# Replacements in an antibody Fv against UPF0235 protein CVT80_05070

The target was UPF0235 protein CVT80_05070 from Alphaproteobacteria.

Target sequence: MAARPRVSAEFDPAPFLDGTPFAVRATPRAGAEALRCEPGPPPVLHVRVTAPPDAGRANAAVVALLARALGVPKTRLELLRGGSGRDKLFRVRP

Starting Fv, with VH and VL each numbered sequentially: VH: EVQLVESGAEVKKPGSSVKVSCKASGYTLSSYYMHWVRQAPGQGLEWMGGIILKSGKTYYAQKFQGRVTITADESTSTAYMELSSLRSEDTAVYYCARQRLSEKDGKAVWGQGTTVTVSS VL: QSALTQPASVSGSLGQSVTISCTGTSSDVGDIFFVSWYQQHPGKAPNLMIYEDKRASGVSNRFSGSKSGNTASLTISGLQAEDEADYYCSSFQISLTSVFGGGTKLTVL

In silico complex, binder last:
């Protein structure tokens, strides 16, 4: 069962919503879901998910967490690069 | 069909600047990463920089940092690349291109190239 | 930023296969290393052939891309005369910058 993600009250989603690609470093099989922003330039979102490390399940969990943290529907999130790795590149389509 | 049309050839003196335009014909570039690539005679491709048209955010190759400025006007679907302090080594064909980042992007599209000649 | 190393030239006979390599250093590749391949005929703009392991629209299935470690490869099977061109790899970096390899001239014998 996935825990609710920990997102800092200071997290500002606005920089990630304009179609600019942004980096995500995913940690699968974590004890709890969490998101942390490493400041830039460019910023990197560190994402922890409880899903196992296989690409399909980990990617789905990362997309779900990002959608919640950014306040956008999953259908606006696009994985551009890194489908099978920990380092991923995403954008939010307008 | 989308086309990228670049401004015409330029002959420049050393120390001057050049500004090349790249206009998209067809519809909307708002979600695209546009970039500039040059090729000196007999040489390979060299990435210079890019811009996200919607936000105006820019990214530059370290080699060109401080000499290149990339801008865009979303309302006219036009990107611009200005290269300053020109030297003879800047003689090249300058391409604009729409970068394809995923299958959900449109086709990769390149301009026809703009020849810039720097000579005294 | 990583440099991408390609052989300066490769050759192959009609109907055969060739592979063109593109190698970054392990220390410079970083955690994201995404390679695209471009074909350029003389006097023409480059044409995207492969991005990651996918063919661009309209590209023959004779072209394929792969990656192992810090080396990406473009394989062209069933060589045809029109495949004679320059081929470039590029890498799109997590910093949102790109770099091109030095290019490979393919000669079809």
């Amino acid at each position: 069962m996935a825990a609710r993600p920990r997102v800092s009250a200071e997290f500002d989603p606005a920089p990630f919503l304009d179609g600019t690609p942004f980096a995500v470093r995913a940690t699968p099989r974590a004890g709890a879901e969490a998101l942390r922003c490493e400041p830039g330039p460019p910023p990197v979102l560190h994402v922890r998910v409880t899903a196992p490390p296989d690409a399909g399940r980990a990617n789905a969990a990362v997309v779900a967490l990002l959608a919640r943290a950014l306040g956008v529907p999953k259908t606006r999130l696009e994985l551009l690069r890194g489908g099978s790795g920990r380092d991923k590149l995403f954008r939010v389509r307008p | 069909e989308v086309q990228l049309v670049e401004s015409g050839a330029e002959v420049k003196k050393p120390g001057s600047s050049v500004k090349v335009s790249c206009k998209a014909s067809g519809y909307t570039l708002s979600s695209y990463y546009m970039h500039w690539v040059r090729q000196a005679p007999g040489q390979g491709l060299e990435w210079m920089g890019g811009i996200i048209l919607k936000s105006g955010k820019t990214y530059y190759a370290q080699k060109f940092q401080g000499r290149v400025t990339i801008t865009a006007d979303e309302s006219t679907s036009t990107a611009y690349m200005e290269l300053s302090s020109l030297r003879s080594e800047d003689t090249a064909v300058y391409y604009c291109a729409r970068q394809r980042l995923s299958e959900k992007d449109g086709k990769a599209v390149w301009g026809q190239g703009t020849t810039v000649t720097v000579s005294s | 930023q990583s440099a991408l190393t390609q052989p300066a030239s490769v050759s192959g006979s009609l109907g055969q296969s060739v592979t063109i390599s593109c190698t970054g250093t392990s220390s410079d590749v970083g955690d994201i290393f995404f390679v695209s391949w471009y074909q350029q005929h003389p006097g023409k703009a480059p044409n995207l052939m492969i991005y990651e392991d996918k063919r661009a629209s309209g590209v023959s299935n004779r072209f394929s891309g792969s990656k192992s470690g810090n080396t990406a490869s473009l394989t062209i099977s069933g060589l045809q005369a029109e495949d004679e061109a320059d081929y470039y790899c590029s890498s799109f970096q997590i910093s949102l910058t790109s770099v091109f390899g030095g290019g490979t001239k393919l000669t079809v014998l």

All structures and binding effects described here were computed, and none was measured in an experiment.

## Trial 1: VH S102T and VL L96Y

VH S102 in CDR-H3 hydrogen-bonded to target E78, while VL L96 in CDR-L3 lay against target P21 and L89. Replacing them with threonine and tyrosine weakened the modelled interaction, so the starting Fv remained the working design. The variant could not be placed reliably on the target. Added bulk may have interfered at either site.

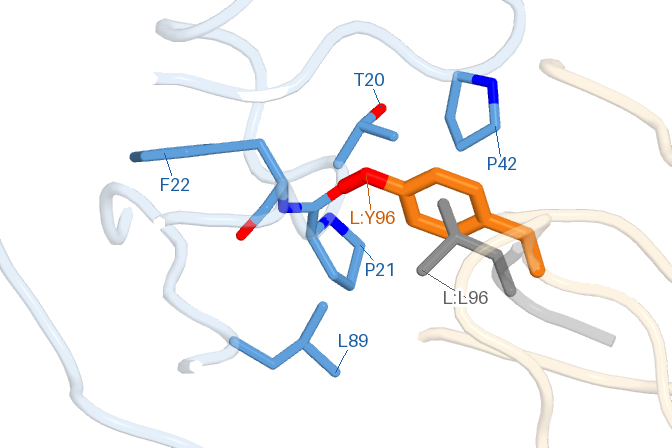
VL L96Y near target T20, P21, F22, P42 and L89, with the old side chain gray, the new one orange and target residues blue. Only one of the repeated predictions is pictured each time, with dashes for its possible hydrogen bonds; the description keeps to bonds found in a majority of the models.

## Trial 2: VH D105I and VL S36N

VH D105 in CDR-H3 formed a salt bridge with target R91, and VL S36 in CDR-L1 grazed target R81. Isoleucine and asparagine in their places were predicted to be harmful and were dropped. No dependable binding geometry emerged. Isoleucine cannot form a salt bridge, which offered one explanation, although the asparagine may also have contributed.

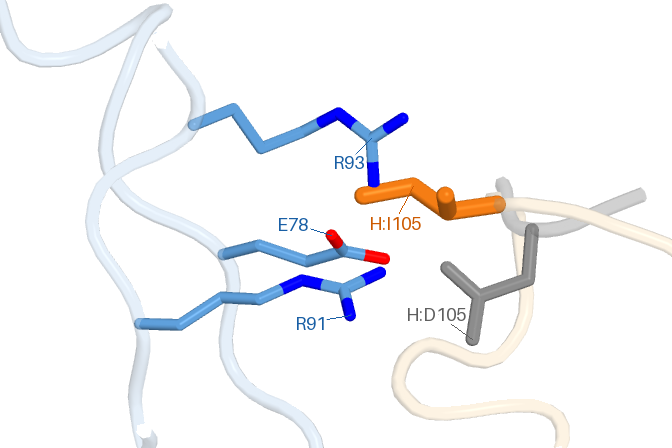
VH D105I, superimposed on the earlier pose, near target E78, R91 and R93.

## Trial 3: VH Q99E

VH Q99 in CDR-H3 had no persistent contact with the target. Glutamate, similar in shape but negatively charged, was predicted to be advantageous and entered the working design. It also lacked a persistent contact, although VL E52 gained a hydrogen bond to the backbone of target G82. Attraction to the target's arginines was plausible, but no direct contact explained the gain.

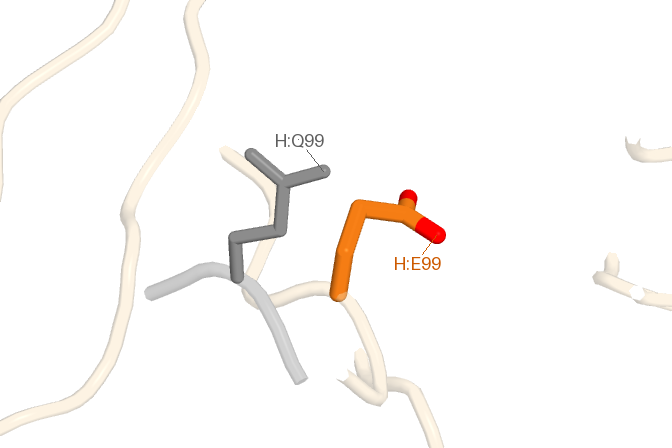
VH Q99E, with no target residue near enough to be drawn.

## Trial 4: VH I52H

Histidine replaced VH I52, a CDR-H2 residue resting on target T20. The modelled interaction got weaker, and isoleucine stayed. The histidine lay against target P21 instead, the Fv shifted, and VH D105 lost its salt bridge to target R91. A polar ring probably fitted this target loop less well than an aliphatic side chain, with consequences elsewhere in the interface.

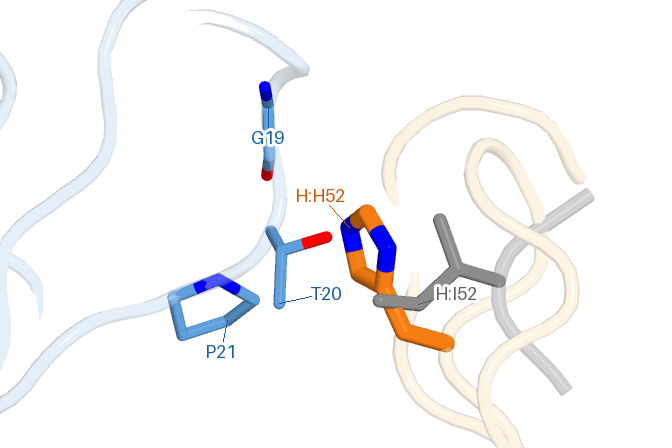
VH I52H beside target G19, T20 and P21.

## Trial 5: VH Y59L

VH Y59 in CDR-H2 only brushed target T20. Leucine here was predicted to be harmless but offered no advantage, so the working design kept tyrosine. The leucine made no lasting contact, VH I52 left target T20, and VH K57 lost its salt bridge to target D18. These loop contacts apparently contributed little.

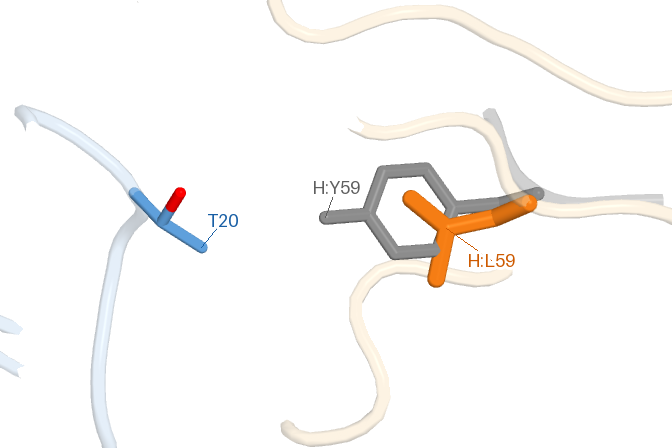
VH Y59L near target T20.

## Trial 6: VH S31D

VH S31 in CDR-H1, joined to target R91 by a backbone hydrogen bond, became aspartate. The modelled interaction got much stronger, and the replacement was carried forward.

VH D31 formed a salt bridge with target R91, which seemingly outweighed repulsion from nearby target E78. The Fv also shifted, bringing VL F33 against target A23, VL F34 against target G82, and VL K67 into a salt bridge with target D87. VH I52 and K57 lost their respective contacts with target T20 and D18, while VH D105 escaped the like charge of target E78. The benefit may have reflected both the new charge pair and this repositioning.

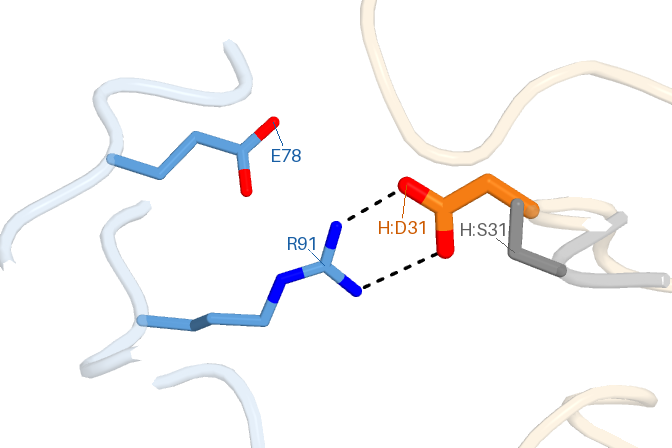
VH S31D near target E78 and R91, with the earlier binder superimposed on the new pose.

## Trial 7: VL F33Y

VL F33 in CDR-L1 touched target A23 and D87. Tyrosine, which added a hydroxyl to the ring, left the modelled interaction about the same and was not adopted. It retained only the contact with target D87. Elsewhere, gains that included VL F34 reaching target L89 may have offset the loss of the salt bridge from VL K67.

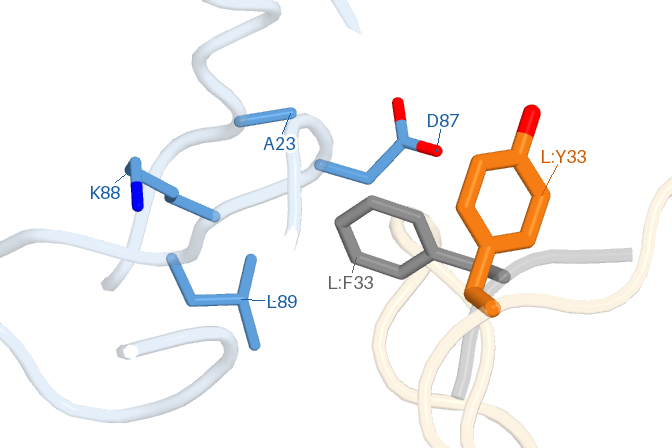
VL F33Y with target A23, D87, K88 and L89.

## Trial 8: VL I94L and VL S95N

In CDR-L3, VL I94 contacted target A23 and P42, and VL S95 also met target P42. Changing them to leucine and asparagine was predicted to be helpful, and both joined the working design.

VL L94 sat on target A23, and VL N95 on target P42. VH K57 regained its salt bridge to target D18, VL F34 reached target L89, and VL E52 hydrogen-bonded to the backbone of target G82, although VL F33 left target A23 and VL K67 left target D87. Leucine's different branching may have let the loop settle better, but neither replacement was tested alone.

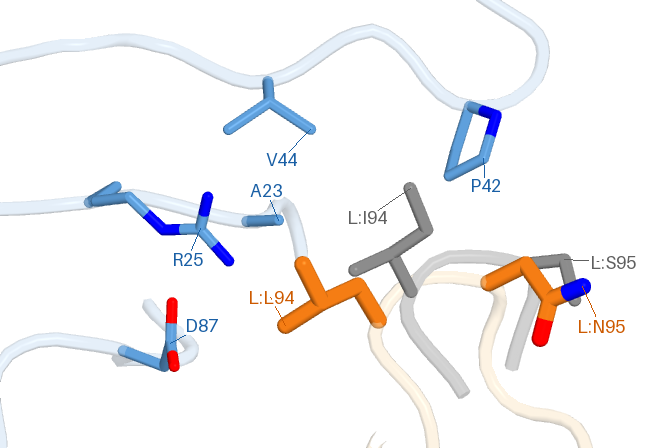
VL I94L and S95N among target A23, R25, P42, V44 and D87.

## Trial 9: VL L94D

Aspartate next replaced VL L94, which rested on A23 in a target strand. This was predicted to be severely damaging, and leucine was retained. The complex could not be modelled with confidence. A likely cause was the cost of stripping water from a carboxylate beside a nonpolar alanine, perhaps compounded by repulsion from target D87.

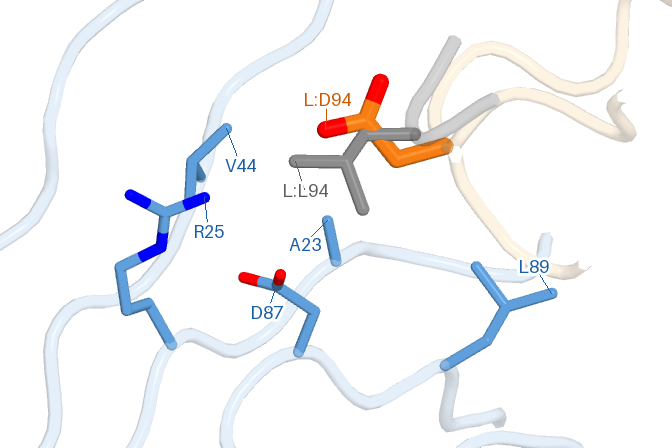
VL L94D near target A23, R25, V44, D87 and L89.

## Trial 10: VH S102L and VL F34M

VH S102 now lay against target L80, while VL F34 in CDR-L1 spanned target R81, G82, D87, K88 and L89. With leucine and methionine at these positions, the modelled interaction got much weaker, and the pair was discarded.

VH L102 still met target L80, but VL M34 reached only target R81. The backbone hydrogen bond between VH L101 and target R81 also disappeared. A flexible methionine probably could not cover the surface as the flat ring had, although the larger residue in CDR-H3 may have shared responsibility.

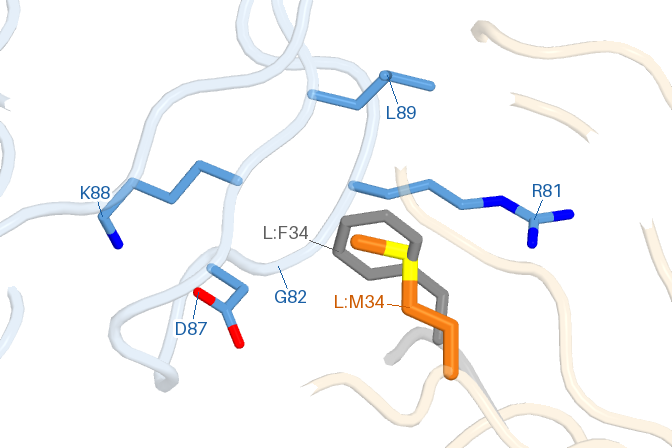
VL F34M with target R81, G82, D87, K88 and L89.

## Trial 11: VL F33V

VL F33, by now touching only target D87, was shortened to valine. The replacement was predicted to be tolerated, without benefit, and the working design stood. Valine preserved the contact, suggesting that this position did not need an aromatic ring.

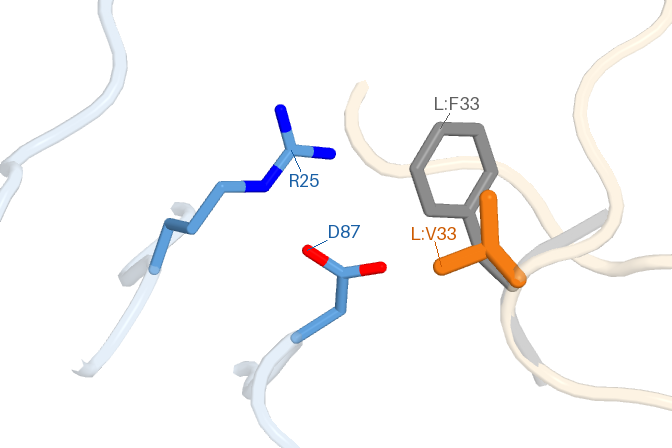
VL F33V beside target R25 and D87.

## Trial 12: VL F33Y and VL F34R

Tyrosine replaced VL F33 beside target D87, and arginine replaced VL F34 on the surface between target R81 and L89. The combination was predicted to be very harmful, so both phenylalanines stayed.

VL Y33 moved onto target R81 and hydrogen-bonded to the backbone of target G82. VL R34 touched only target R81, bringing positive charges together. Because the tyrosine alone had been tolerated in an earlier working design, the arginine was the likelier cause, through repulsion and lost packing.

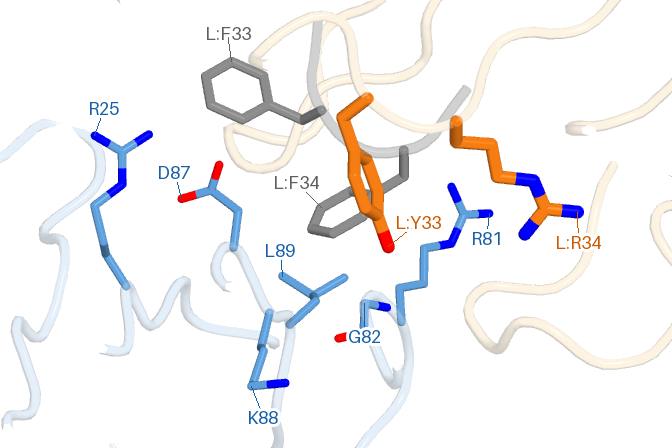
VL F33Y and F34R among target R25, R81, G82, D87, K88 and L89.

## Trial 13: VH K54S and VL F92L

VH K54 in CDR-H2 had no stable target partner, whereas VL F92 in CDR-L3 pressed against target R81 and L89. Substituting serine and leucine weakened the modelled interaction, and neither was kept. VH S54 likewise found no partner, and VL L92 merely skimmed target R81 and L89. Reduced packing was a plausible cause, though an effect of removing the lysine could not be excluded.

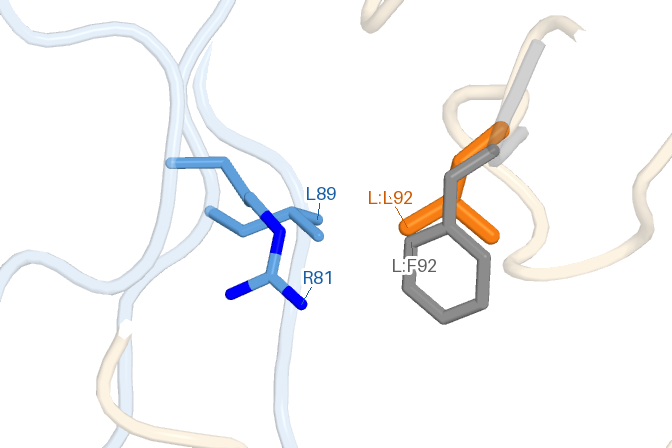
VL F92L near target R81 and L89.

## Trial 14: VH S102T and VL F92S

VH S102, against target L80, became threonine, and VL F92, against target R81 and L89, became serine. Together they were predicted to be damaging and were set aside. VH T102 made only glancing contact with target E78, L80 and R91, VL S92 had no lasting contact, and the backbone hydrogen bond between VH L101 and target R81 was lost. The missing ring, a disturbed CDR-H3, or both could have been responsible.

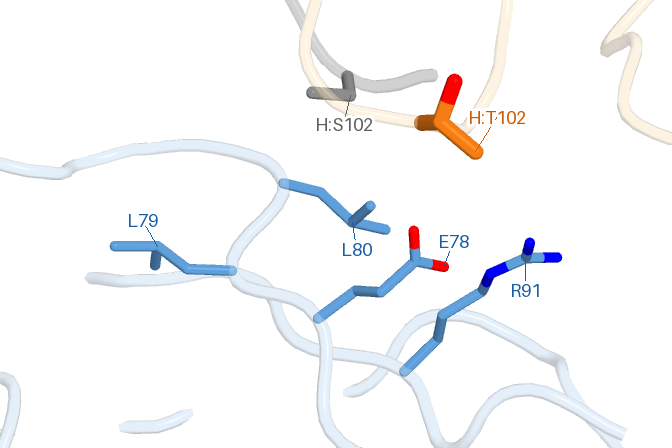
VH S102T beside target E78, L79, L80 and R91.

## Trial 15: VL L94M and VL N95W

VL L94 and N95, touching target A23 and P42 respectively, became methionine and tryptophan. The modelled interaction got far weaker, leaving the working design unchanged. Both contacts survived, and methionine also reached target D87. However, hydrogen bonds from VH K57, VL E52 and VL D53 to target T20, G82 and S84 disappeared. The longer or bulkier side chains may have unsettled the wider interface.

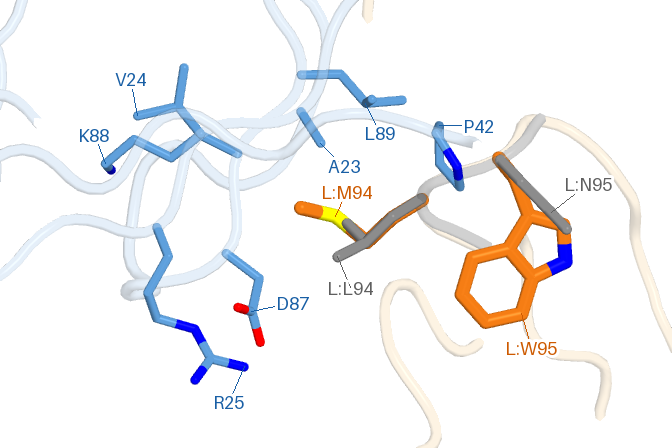
VL L94M and N95W among target A23, V24, R25, P42, D87, K88 and L89.

## The design with VH S31D, VH Q99E, VL I94L and VL S95N

The best design overall was the working design from trial 8, whose modelled interaction was much stronger than that of the starting Fv.

Final sequence: VH: EVQLVESGAEVKKPGSSVKVSCKASGYTLSDYYMHWVRQAPGQGLEWMGGIILKSGKTYYAQKFQGRVTITADESTSTAYMELSSLRSEDTAVYYCARERLSEKDGKAVWGQGTTVTVSS VL: QSALTQPASVSGSLGQSVTISCTGTSSDVGDIFFVSWYQQHPGKAPNLMIYEDKRASGVSNRFSGSKSGNTASLTISGLQAEDEADYYCSSFQLNLTSVFGGGTKLTVL

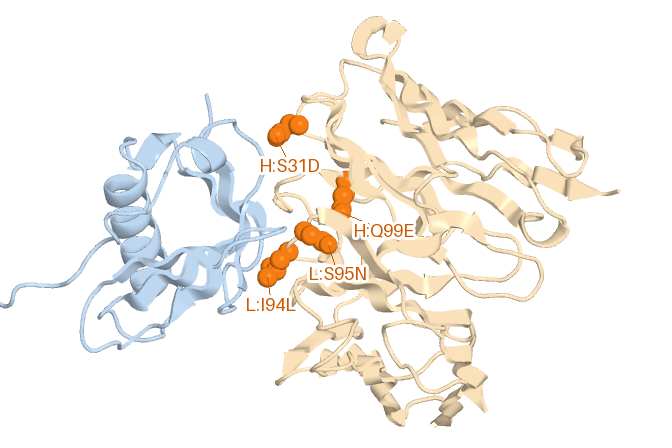
The final complex, with the target pale blue, the binder pale orange and side chains differing from the start as orange spheres.

## What the target wanted from a binder

The predictions favored acidic side chains facing the arginines on the target's strands. In the confidently modelled final complex, VH D31 paired with target R91, and VH E99, initially without a partner, joined VH E103 in forming salt bridges to target R81. Backbone hydrogen bonds also linked VH R100 and L101 to target R81, while VH K104 paired with target E78.

For packing, the predictions favored phenylalanines at VL 34 and 92, over target R81 and L89, and leucine at VL 94, on target A23, together with asparagine at VL 95. The aliphatic VH I52, VH L101 and VL L96 covered target P21. A small serine remained the safest choice at VH 102, although alternatives were tested only alongside other replacements. VL 33 and VH 59 were more permissive.

The models argued against aspartate at VL 94, histidine at VH 52 and, most likely, positive charge at VL 34. Paired replacements also suggested avoiding loss of the ring at VL 34 or 92, loss of the acid at VH 105, and extra bulk across VL 94 to 96.